# Designing an antibody Fv against ThiS

## The starting design

The target is the thiamine biosynthesis protein ThiS from an unclassified member of the Elusimicrobiota, and the binder is an antibody Fv. Every structure described here, and every gain, loss or neutral effect, is computed rather than measured.

Target sequence: MKVKIILNGKPDEASERTTLSDLLAEKKIEVKKIACELNGTIVRRADYLKTQIKDGDQIEILQMIGGG

Starting design: VH: QVQLVQSGAEVKKPGSSVKVSCKASGGNGPILALSWVRQAPGQGLEWMGGINFLLETINYAQKFQGRVTITADESTSTAYMELSSLRSEDTAVYYCARVEFIRGGLLLRRTGAMDIWGQGTTVTVSS VL: QSALTQPASVSASPGQSITISCTGTSSDIGRDYPVSWYQQHPGKAPKLLIFDDSKRPSGVSHRFSGSKSGNTASLTISGLQAEDEADYYCSSMTSSGKVVFGTGTKVTVL

Folding the sequences together gives this model.
């Protein structure tokens, strides 16, 4: 089963029961210097594994800059 | 909207430790980073260290390295700063403050600005 | 420790403009790291006035402006008012995401 999402402003799909962590892995996105915004709210990295992707979710992958 | 509420004043003896809490409440979404800043009587602001929840990093000012420990408890939305081996010159008001991030398009940038401050916790170190 | 250098005090009459300098090094302000400014009244927590060199948070008077050039940042207070009497601190990020504060400036309204 697939759910429909918007990823960085573009339509995309994810498998049912996909976590935000799973989505990043599928897209081969290294998490070290990025942040995720889910439906307008930043998700902490510690929460990626427990954040389920739902139908209609709007997800933005943000590049973090400005030092460490 | 967001508030940072710190634990109450403390009186400590030299050589002991103090642990100050900072609880976040209100606001839209999680706190992304916090800093700890102190101010001795009649003196300026001094950055002690900070915790970045996005990167899962903790940084300490060199002056405090080895004496300060910053931790957090996500379940209670509370951060802690513990300062050990206290001396009289550690008498100060200790603040926690939220660190600001700016979004531009798909970029998220830390400015180092502290836009929301706790009320401060007075720690007095005396015999 | 390398605090950013500020004048110890500045004074002026109501209605005048003042500028507070904040001088660092090539490792902080001179590396083009962002500068912030804070106002602190006696017995109160600091209040953010300027971030990212020159931006004002919502609710901060347009009488406060910030700028940066080389190793030096500046805070200008125009139309000085009695309530502007306070201590003012700059800050800059440094490498490794650390922060350094300036030495502080007491502003007196004559």

Numbering runs sequentially along each chain rather than following an antibody scheme. Residues marked VH or VL belong to the binder, and all others to the target.

At the start, VH carries the interface. CDR-H3 lies along the target strand from Glu60 to Ile65, with VH Leu106 and VH Leu108 making backbone hydrogen bonds to it, while VH Arg103 forms salt bridges with Glu37 and Glu60. CDR-H1 and CDR-H2 cover Ala35, Ile42, Arg44, Arg45 and Met64. VH Arg110 reaches the target's glycine tail, Gly66 to Gly68.

Each trial edits the parent sequence, meaning the best design so far, and is compared with it.

## Trial 1: VH 105, VH 108 and VL 96

The binder receives three edits: VH glycine 105 to leucine, VH leucine 108 to tyrosine and VL serine 96 to proline. The predicted outcome for binding is a large decline.

In the parent sequence, VH Leu108 rests against Leu62 and Met64 and pairs its backbone with Gln63 and Ile65. VH Gly105 only grazes Leu62, and VL Ser96 has no lasting contact. The variant cannot be placed reliably on the target. A bulky tyrosine might disrupt the strand pairing, but the edits cannot be separated. All are dropped.

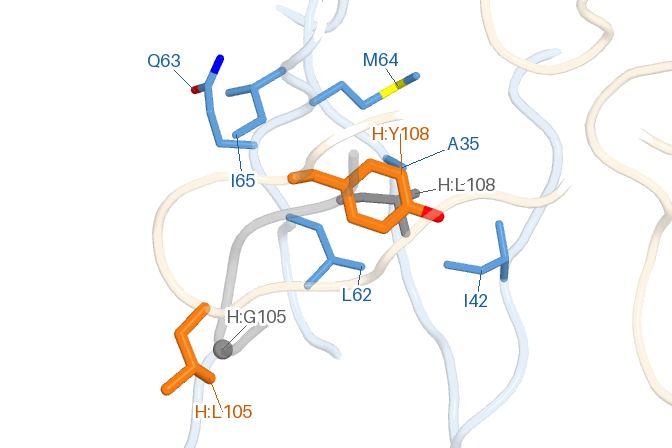
VH leucine 108 to tyrosine and VH glycine 105 to leucine, overlaid on the parent's pose near target Leu62 to Ile65, with old side chains gray, new ones orange and target residues blue. These views use one predicted model apiece and draw its polar contacts as dashes; the description keeps to bonds found in a majority of the models.

## Trial 2: VH 110

Following the edit of VH arginine 110 to aspartate, the binder is predicted to bind about as strongly as before.

The arginine hydrogen-bonds to the backbone of Gly68. The aspartate instead makes backbone-to-backbone bonds with Ile65 and Gly67, and VH Glu56 gains a salt bridge to Arg45. The old and new contacts appear to balance, and the parent sequence stays.

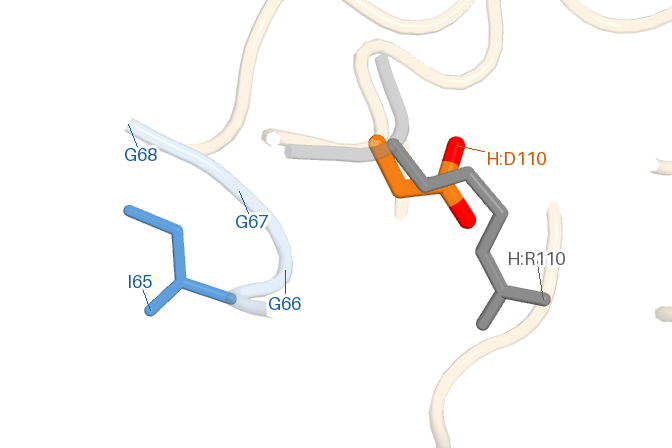
VH arginine 110 to aspartate beside target Ile65 to Gly68.

## Trial 3: VH 106

The VH leucine 106 to arginine mutant is expected to bind more avidly than the parent sequence.

The leucine lies against Asn8, Glu60 and Leu62. Arginine keeps the packing with Asn8 and Leu62 and the backbone bond to Gln63, while adding a hydrogen bond to the Asn8 backbone and a salt bridge to Glu60, which VH Arg103 gives up. A long aliphatic stem with a charged tip probably suits this border between nonpolar and acidic surface. The edit is kept.

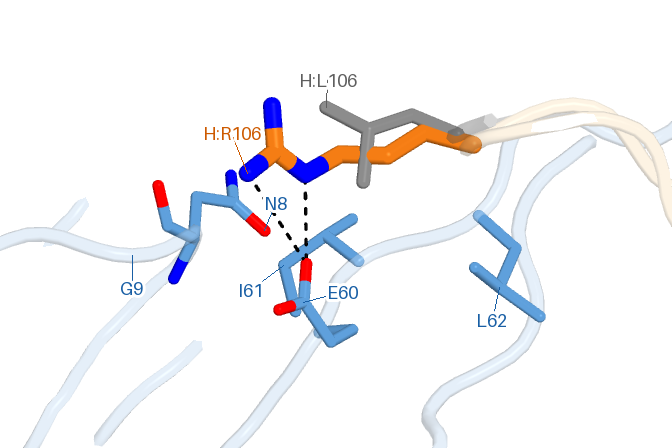
VH leucine 106 to arginine among target Asn8, Glu60 and Leu62.

## Trial 4: VH 30 and VH 56

With VH proline 30 to threonine and VH glutamate 56 to tyrosine, the modelled hold on the target is essentially unchanged.

The threonine loses the proline's contact with Arg44. The tyrosine keeps the glutamate's packing against Arg45 and extends to Ala46, hydrogen-bonding to its backbone. A loss may offset a gain, or neither may matter much. Neither edit is retained.

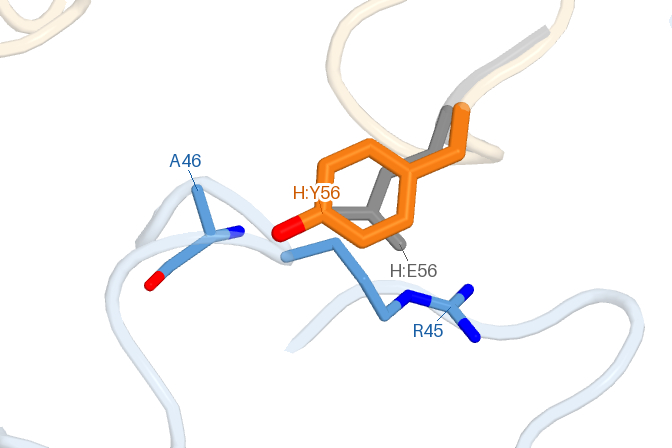
VH glutamate 56 to tyrosine next to target Arg45 and Ala46.

## Trial 5: VH 55 and VH 107

This trial changes VH leucine 55 to tyrosine and VH leucine 107 to isoleucine. The computed result is an improvement in binding.

VH Leu55 touches only Met64, whereas the tyrosine also covers Gly67 and Gly68. Glycines leave their backbone exposed, offering a plausible resting place for a flat ring. At VH 107, packing shifts from Gln63 to Ile65. VH Thr57 and VH Asn59 gain hydrogen bonds to the Gly68 backbone, although VH Leu54 loses Ala35 and VH Leu108 loses Met64. The edits share the credit and both go forward.

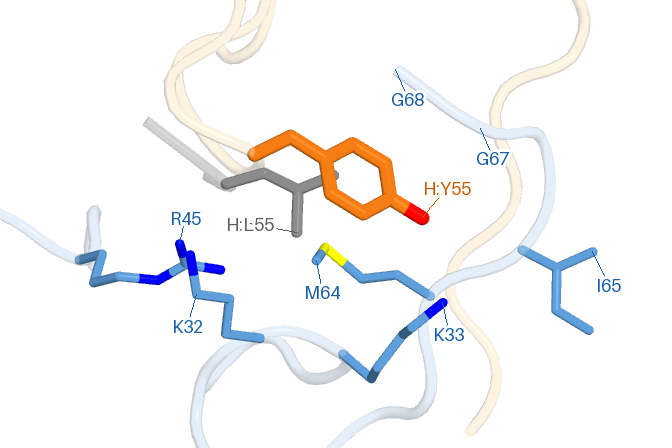
VH leucine 55 to tyrosine with target Met64, Gly67, Gly68 and their neighbours.

## Trial 6: VH 110

After VH arginine 110 to aspartate is made in the current parent sequence, the binder is predicted to bind more strongly.

Both residues pair their backbone with Ile65. Aspartate gives up the arginine's bond to Gly68 but settles against Gly66 and Gly67. VH Thr57 and VH Asn59 also release Gly68, and VH Tyr55 gains a hydrogen bond to the Gly66 backbone. This edit was neutral in trial 2, so its value evidently depends on context, perhaps because the shorter side chain lets the tail fit against the new tyrosine. It is kept.

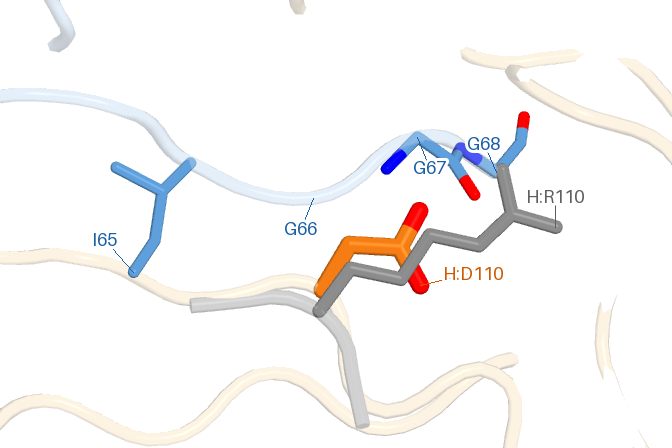
VH arginine 110 to aspartate along target Ile65, Gly66, Gly67 and Gly68.

## Trial 7: VH 30 and VH 54

The mutant with VH proline 30 to leucine and VH leucine 54 to proline should, by prediction, bind less avidly than the parent sequence.

VH Leu30 adds Ile42 to the existing Arg44 contact. VH Pro54 still meets Met64, but its backbone bonds to Lys33 instead of Arg45. VH Tyr55 gains contacts with Lys33, Met64 and Ile65, while VH Ile31 and VH Phe53 lose Arg44 and VH Leu32 loses Ile42. Proline constrains the backbone and lacks an amide hydrogen, so it may reshape CDR-H2, though its effect is not isolated. Both edits are discarded.

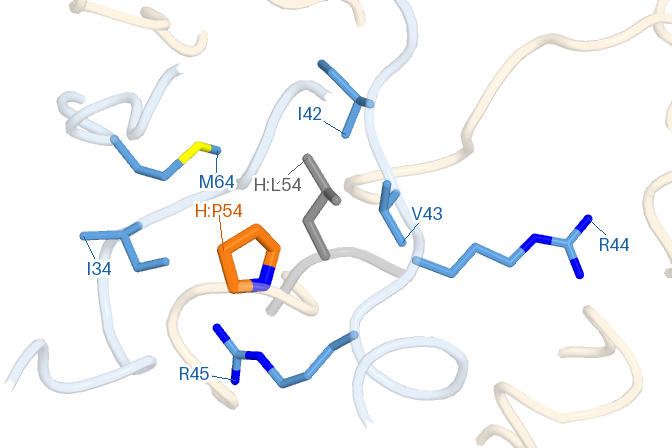
VH leucine 54 to proline near target Ile42, Arg44, Arg45 and Met64.

## Trial 8: VH 53 and VH 110

With VH phenylalanine 53 to alanine and VH aspartate 110 to asparagine, the predicted hold on the target loosens.

The phenylalanine lies against Arg44, which alanine no longer reaches. Asparagine preserves the contacts with Ile65 and Gly66 but loses Gly67. Elsewhere, VH Glu74 meets Arg44 and VH Leu108 loses Ile42. Aromatic rings pack well against arginine, so removing one is a plausible cost, but either edit could be responsible. The parent sequence stands.

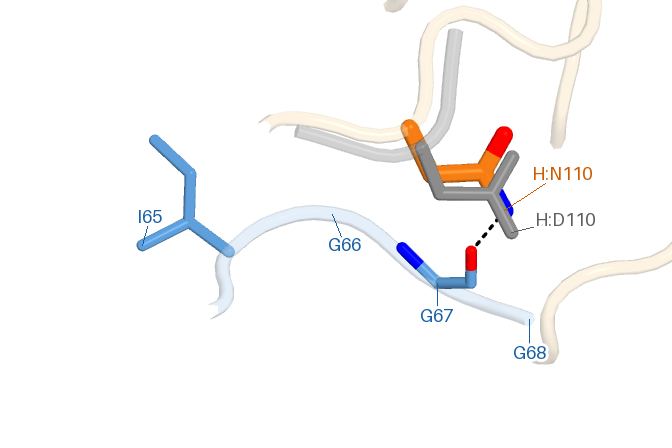
VH aspartate 110 to asparagine beside target Ile65 to Gly68.

## Trial 9: VH 109 and VL 93

The edits here are VH arginine 109 to lysine and VL methionine 93 to aspartate. The predicted effect on binding is an improvement.

Lysine packs against Ile65 as arginine does. VL Asp93 only brushes Gly67, where the methionine makes fuller contact, and VH Leu54 picks up Ile42. These small shifts do not clearly explain the gain. Both edits enter the parent sequence.

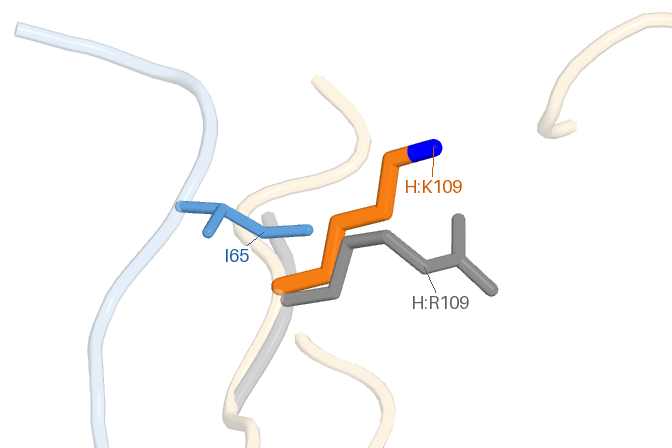
VH arginine 109 to lysine against target Ile65.

## Trial 10: VH 55 and VH 106

Following VH tyrosine 55 to alanine and VH arginine 106 to leucine, the binder is expected to bind far more weakly.

Alanine barely reaches Arg45 and Met64, and loses the tyrosine's contacts along the glycine tail. Leucine keeps the packing and backbone pairing at VH 106, but cannot supply the Glu60 salt bridge or the side-chain bond to Asn8. Trial 3 already favors arginine there, and uncovering the tail probably adds to the loss. Neither edit is kept.

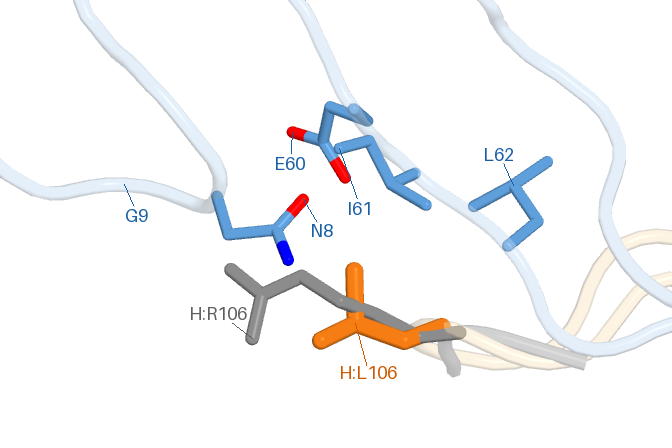
VH arginine 106 to leucine near target Asn8, Glu60 and Leu62.

## Trial 11: VH 31 and VH 108

The mutant carrying VH isoleucine 31 to tyrosine and VH leucine 108 to asparagine is predicted to bind much less avidly than the parent sequence.

VH Ile31 has a backbone hydrogen bond to Arg44, and VH Leu108 sits against Ile42 and Leu62 while pairing with the target strand. No dependable binding pose emerges for the variant. Burying a polar amide in that nonpolar patch would be costly, although the tyrosine may also interfere. Both edits are rejected.

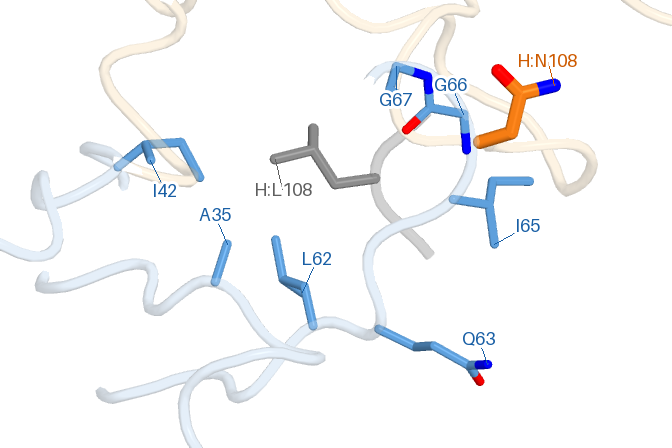
VH leucine 108 to asparagine, overlaid on the parent's pose near target Ile42, Leu62, Gln63 and Ile65.

## Trial 12: VH 31

With VH isoleucine 31 to leucine, the computed hold on the target stays about the same.

The backbone bond to Arg44 survives, although VH Leu54 loses Ile42. A contact made through the main chain can plausibly tolerate a side chain of similar size and character. Isoleucine remains.

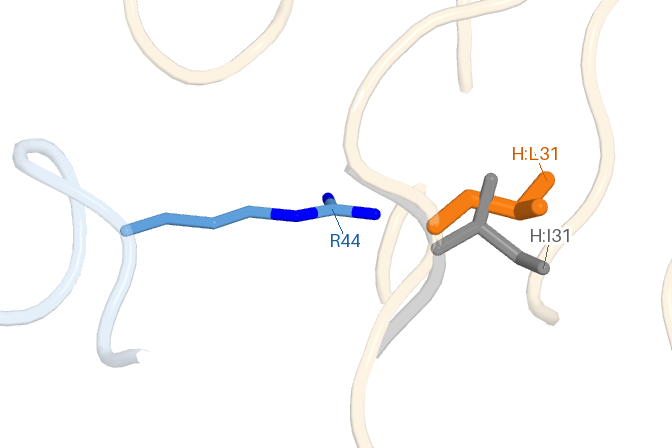
VH isoleucine 31 to leucine beside target Arg44.

## Trial 13: VH 103

A single edit is made: VH arginine 103 to tyrosine. The modelled outcome is a steep decline in binding.

Arginine forms a salt bridge with Glu37 and packs against Leu62. Tyrosine touches both and hydrogen-bonds to Glu37, but has no positive charge. VH Leu54 also loses Ile42. The size of the drop suggests that a neutral hydrogen bond cannot replace charge pairing at this acidic patch. The edit is dropped.

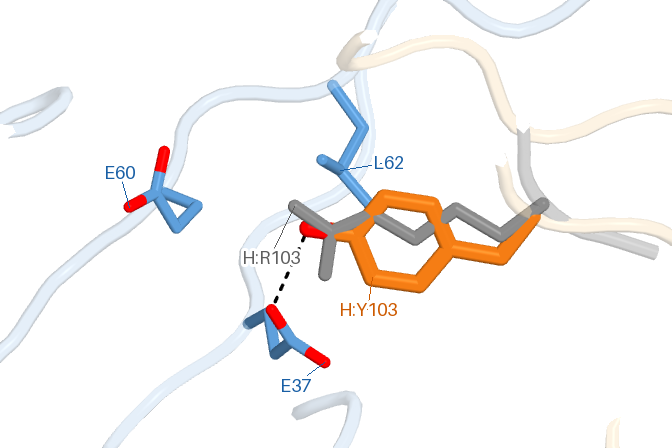
VH arginine 103 to tyrosine facing target Glu37, Glu60 and Leu62.

## Trial 14: VH 56, VH 108 and VH 110

Following VH glutamate 56 to lysine, VH leucine 108 to valine and VH aspartate 110 to leucine, predicted binding is far weaker.

The variant has no trustworthy pose, so its contacts are unknown. Lysine could be repelled by Arg45, which the glutamate lies against. Valine may be too short to reach Ile42 and Leu62, and leucine may fit the glycine tail less well than aspartate. None of these explanations is tested alone, and the parent sequence is retained.

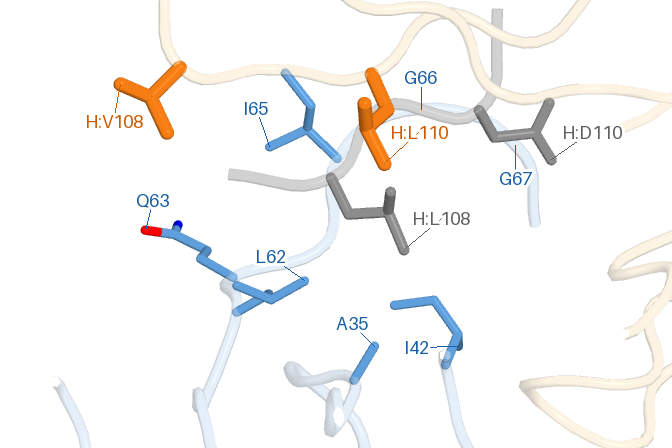
VH leucine 108 to valine and VH aspartate 110 to leucine, overlaid on the parent's pose near target Ile42, Leu62 and Ile65 to Gly67.

## Trial 15: VH 53, VH 54 and VH 103

The mutant with VH phenylalanine 53 to tyrosine, VH leucine 54 to isoleucine and VH arginine 103 to lysine is expected to bind more avidly than the parent sequence.

VH Tyr53 keeps a ring against Arg44 and adds a backbone bond to Arg45. VH Ile54 trades Ile42 for Ala35 while retaining Met64 and Arg45. VH Lys103 stays against Leu62 and bridges Glu60 as well as Glu37. VH Phe101 and VH Leu108 both regain Met64. Each edit preserves the chemistry of its position and may refine the fit, but none can be credited separately. All three are kept.

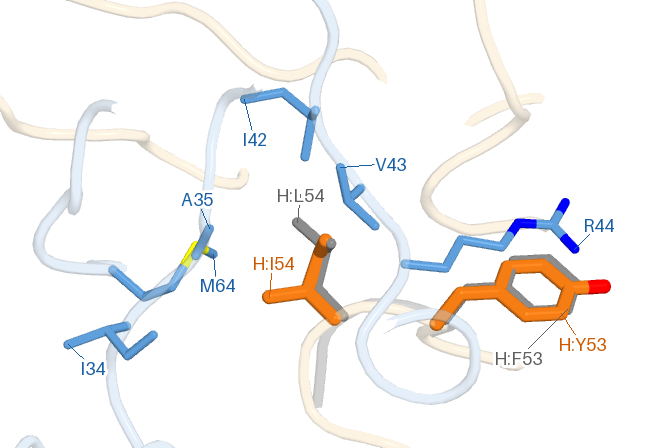
VH leucine 54 to isoleucine and VH phenylalanine 53 to tyrosine near target Ala35, Ile42, Arg44 and Met64.

## Trial 16: VH 105

With VH glycine 105 to methionine, the predicted hold on the target is little changed.

The glycine grazes Leu62, and methionine finds no stable contact, so the added side chain seems to contribute little. VH Asn59 gains a bond to the Gly68 backbone while VH Arg106 loses Leu62. Glycine stays.

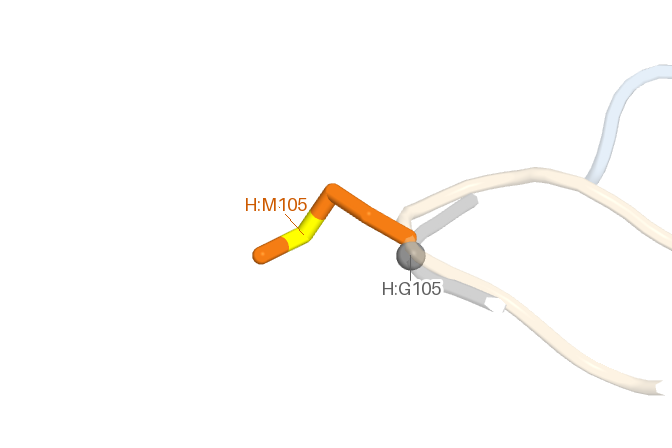
VH glycine 105 to methionine, with no target residue close enough to be drawn.

## The best design

The best design comes from trial 15. It has a confidently modelled interface and is predicted to bind far better than the starting design. Its new residues are Tyr53, Ile54, Tyr55, Lys103, Arg106, Ile107, Lys109 and Asp110 in VH, and Asp93 in VL.

Final design: VH: QVQLVQSGAEVKKPGSSVKVSCKASGGNGPILALSWVRQAPGQGLEWMGGINYIYETINYAQKFQGRVTITADESTSTAYMELSSLRSEDTAVYYCARVEFIKGGRILKDTGAMDIWGQGTTVTVSS VL: QSALTQPASVSASPGQSITISCTGTSSDIGRDYPVSWYQQHPGKAPKLLIFDDSKRPSGVSHRFSGSKSGNTASLTISGLQAEDEADYYCSSDTSSGKVVFGTGTKVTVL

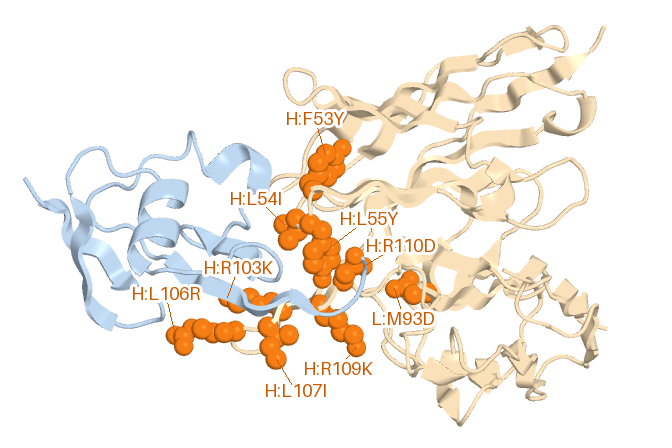
The final complex, with the target pale blue, the binder pale orange and the side chains that differ from the start as orange spheres.

## What this target wants

The predictions favor a CDR-H3 whose backbone pairs with Gln63 and Ile65 through VH 106, VH 108 and VH 110. Leucine at VH 108 covers Ile42, Leu62 and Met64, while isoleucine at VH 107 and lysine at VH 109 lie against Ile65. Long, positively charged side chains are favored at VH 103, facing Glu37 and Glu60, and at VH 106, reaching Asn8. These two positions have support from single edits.

At the glycine tail, the predictions favor tyrosine at VH 55 together with aspartate at VH 110. They also favor an aromatic ring at VH 53 against Arg44, and a branched aliphatic residue at VH 54 that meets Met64 and keeps its backbone bond to Arg45. Leucine at VH 31 and methionine at VH 105 bring no evident benefit.

The clearest thing to avoid is trading the positive charge at VH 103 for a neutral ring. The predictions also caution against proline at VH 54, alanine at VH 53 or VH 55, and replacing VH Leu108, though each of these is seen only alongside other edits.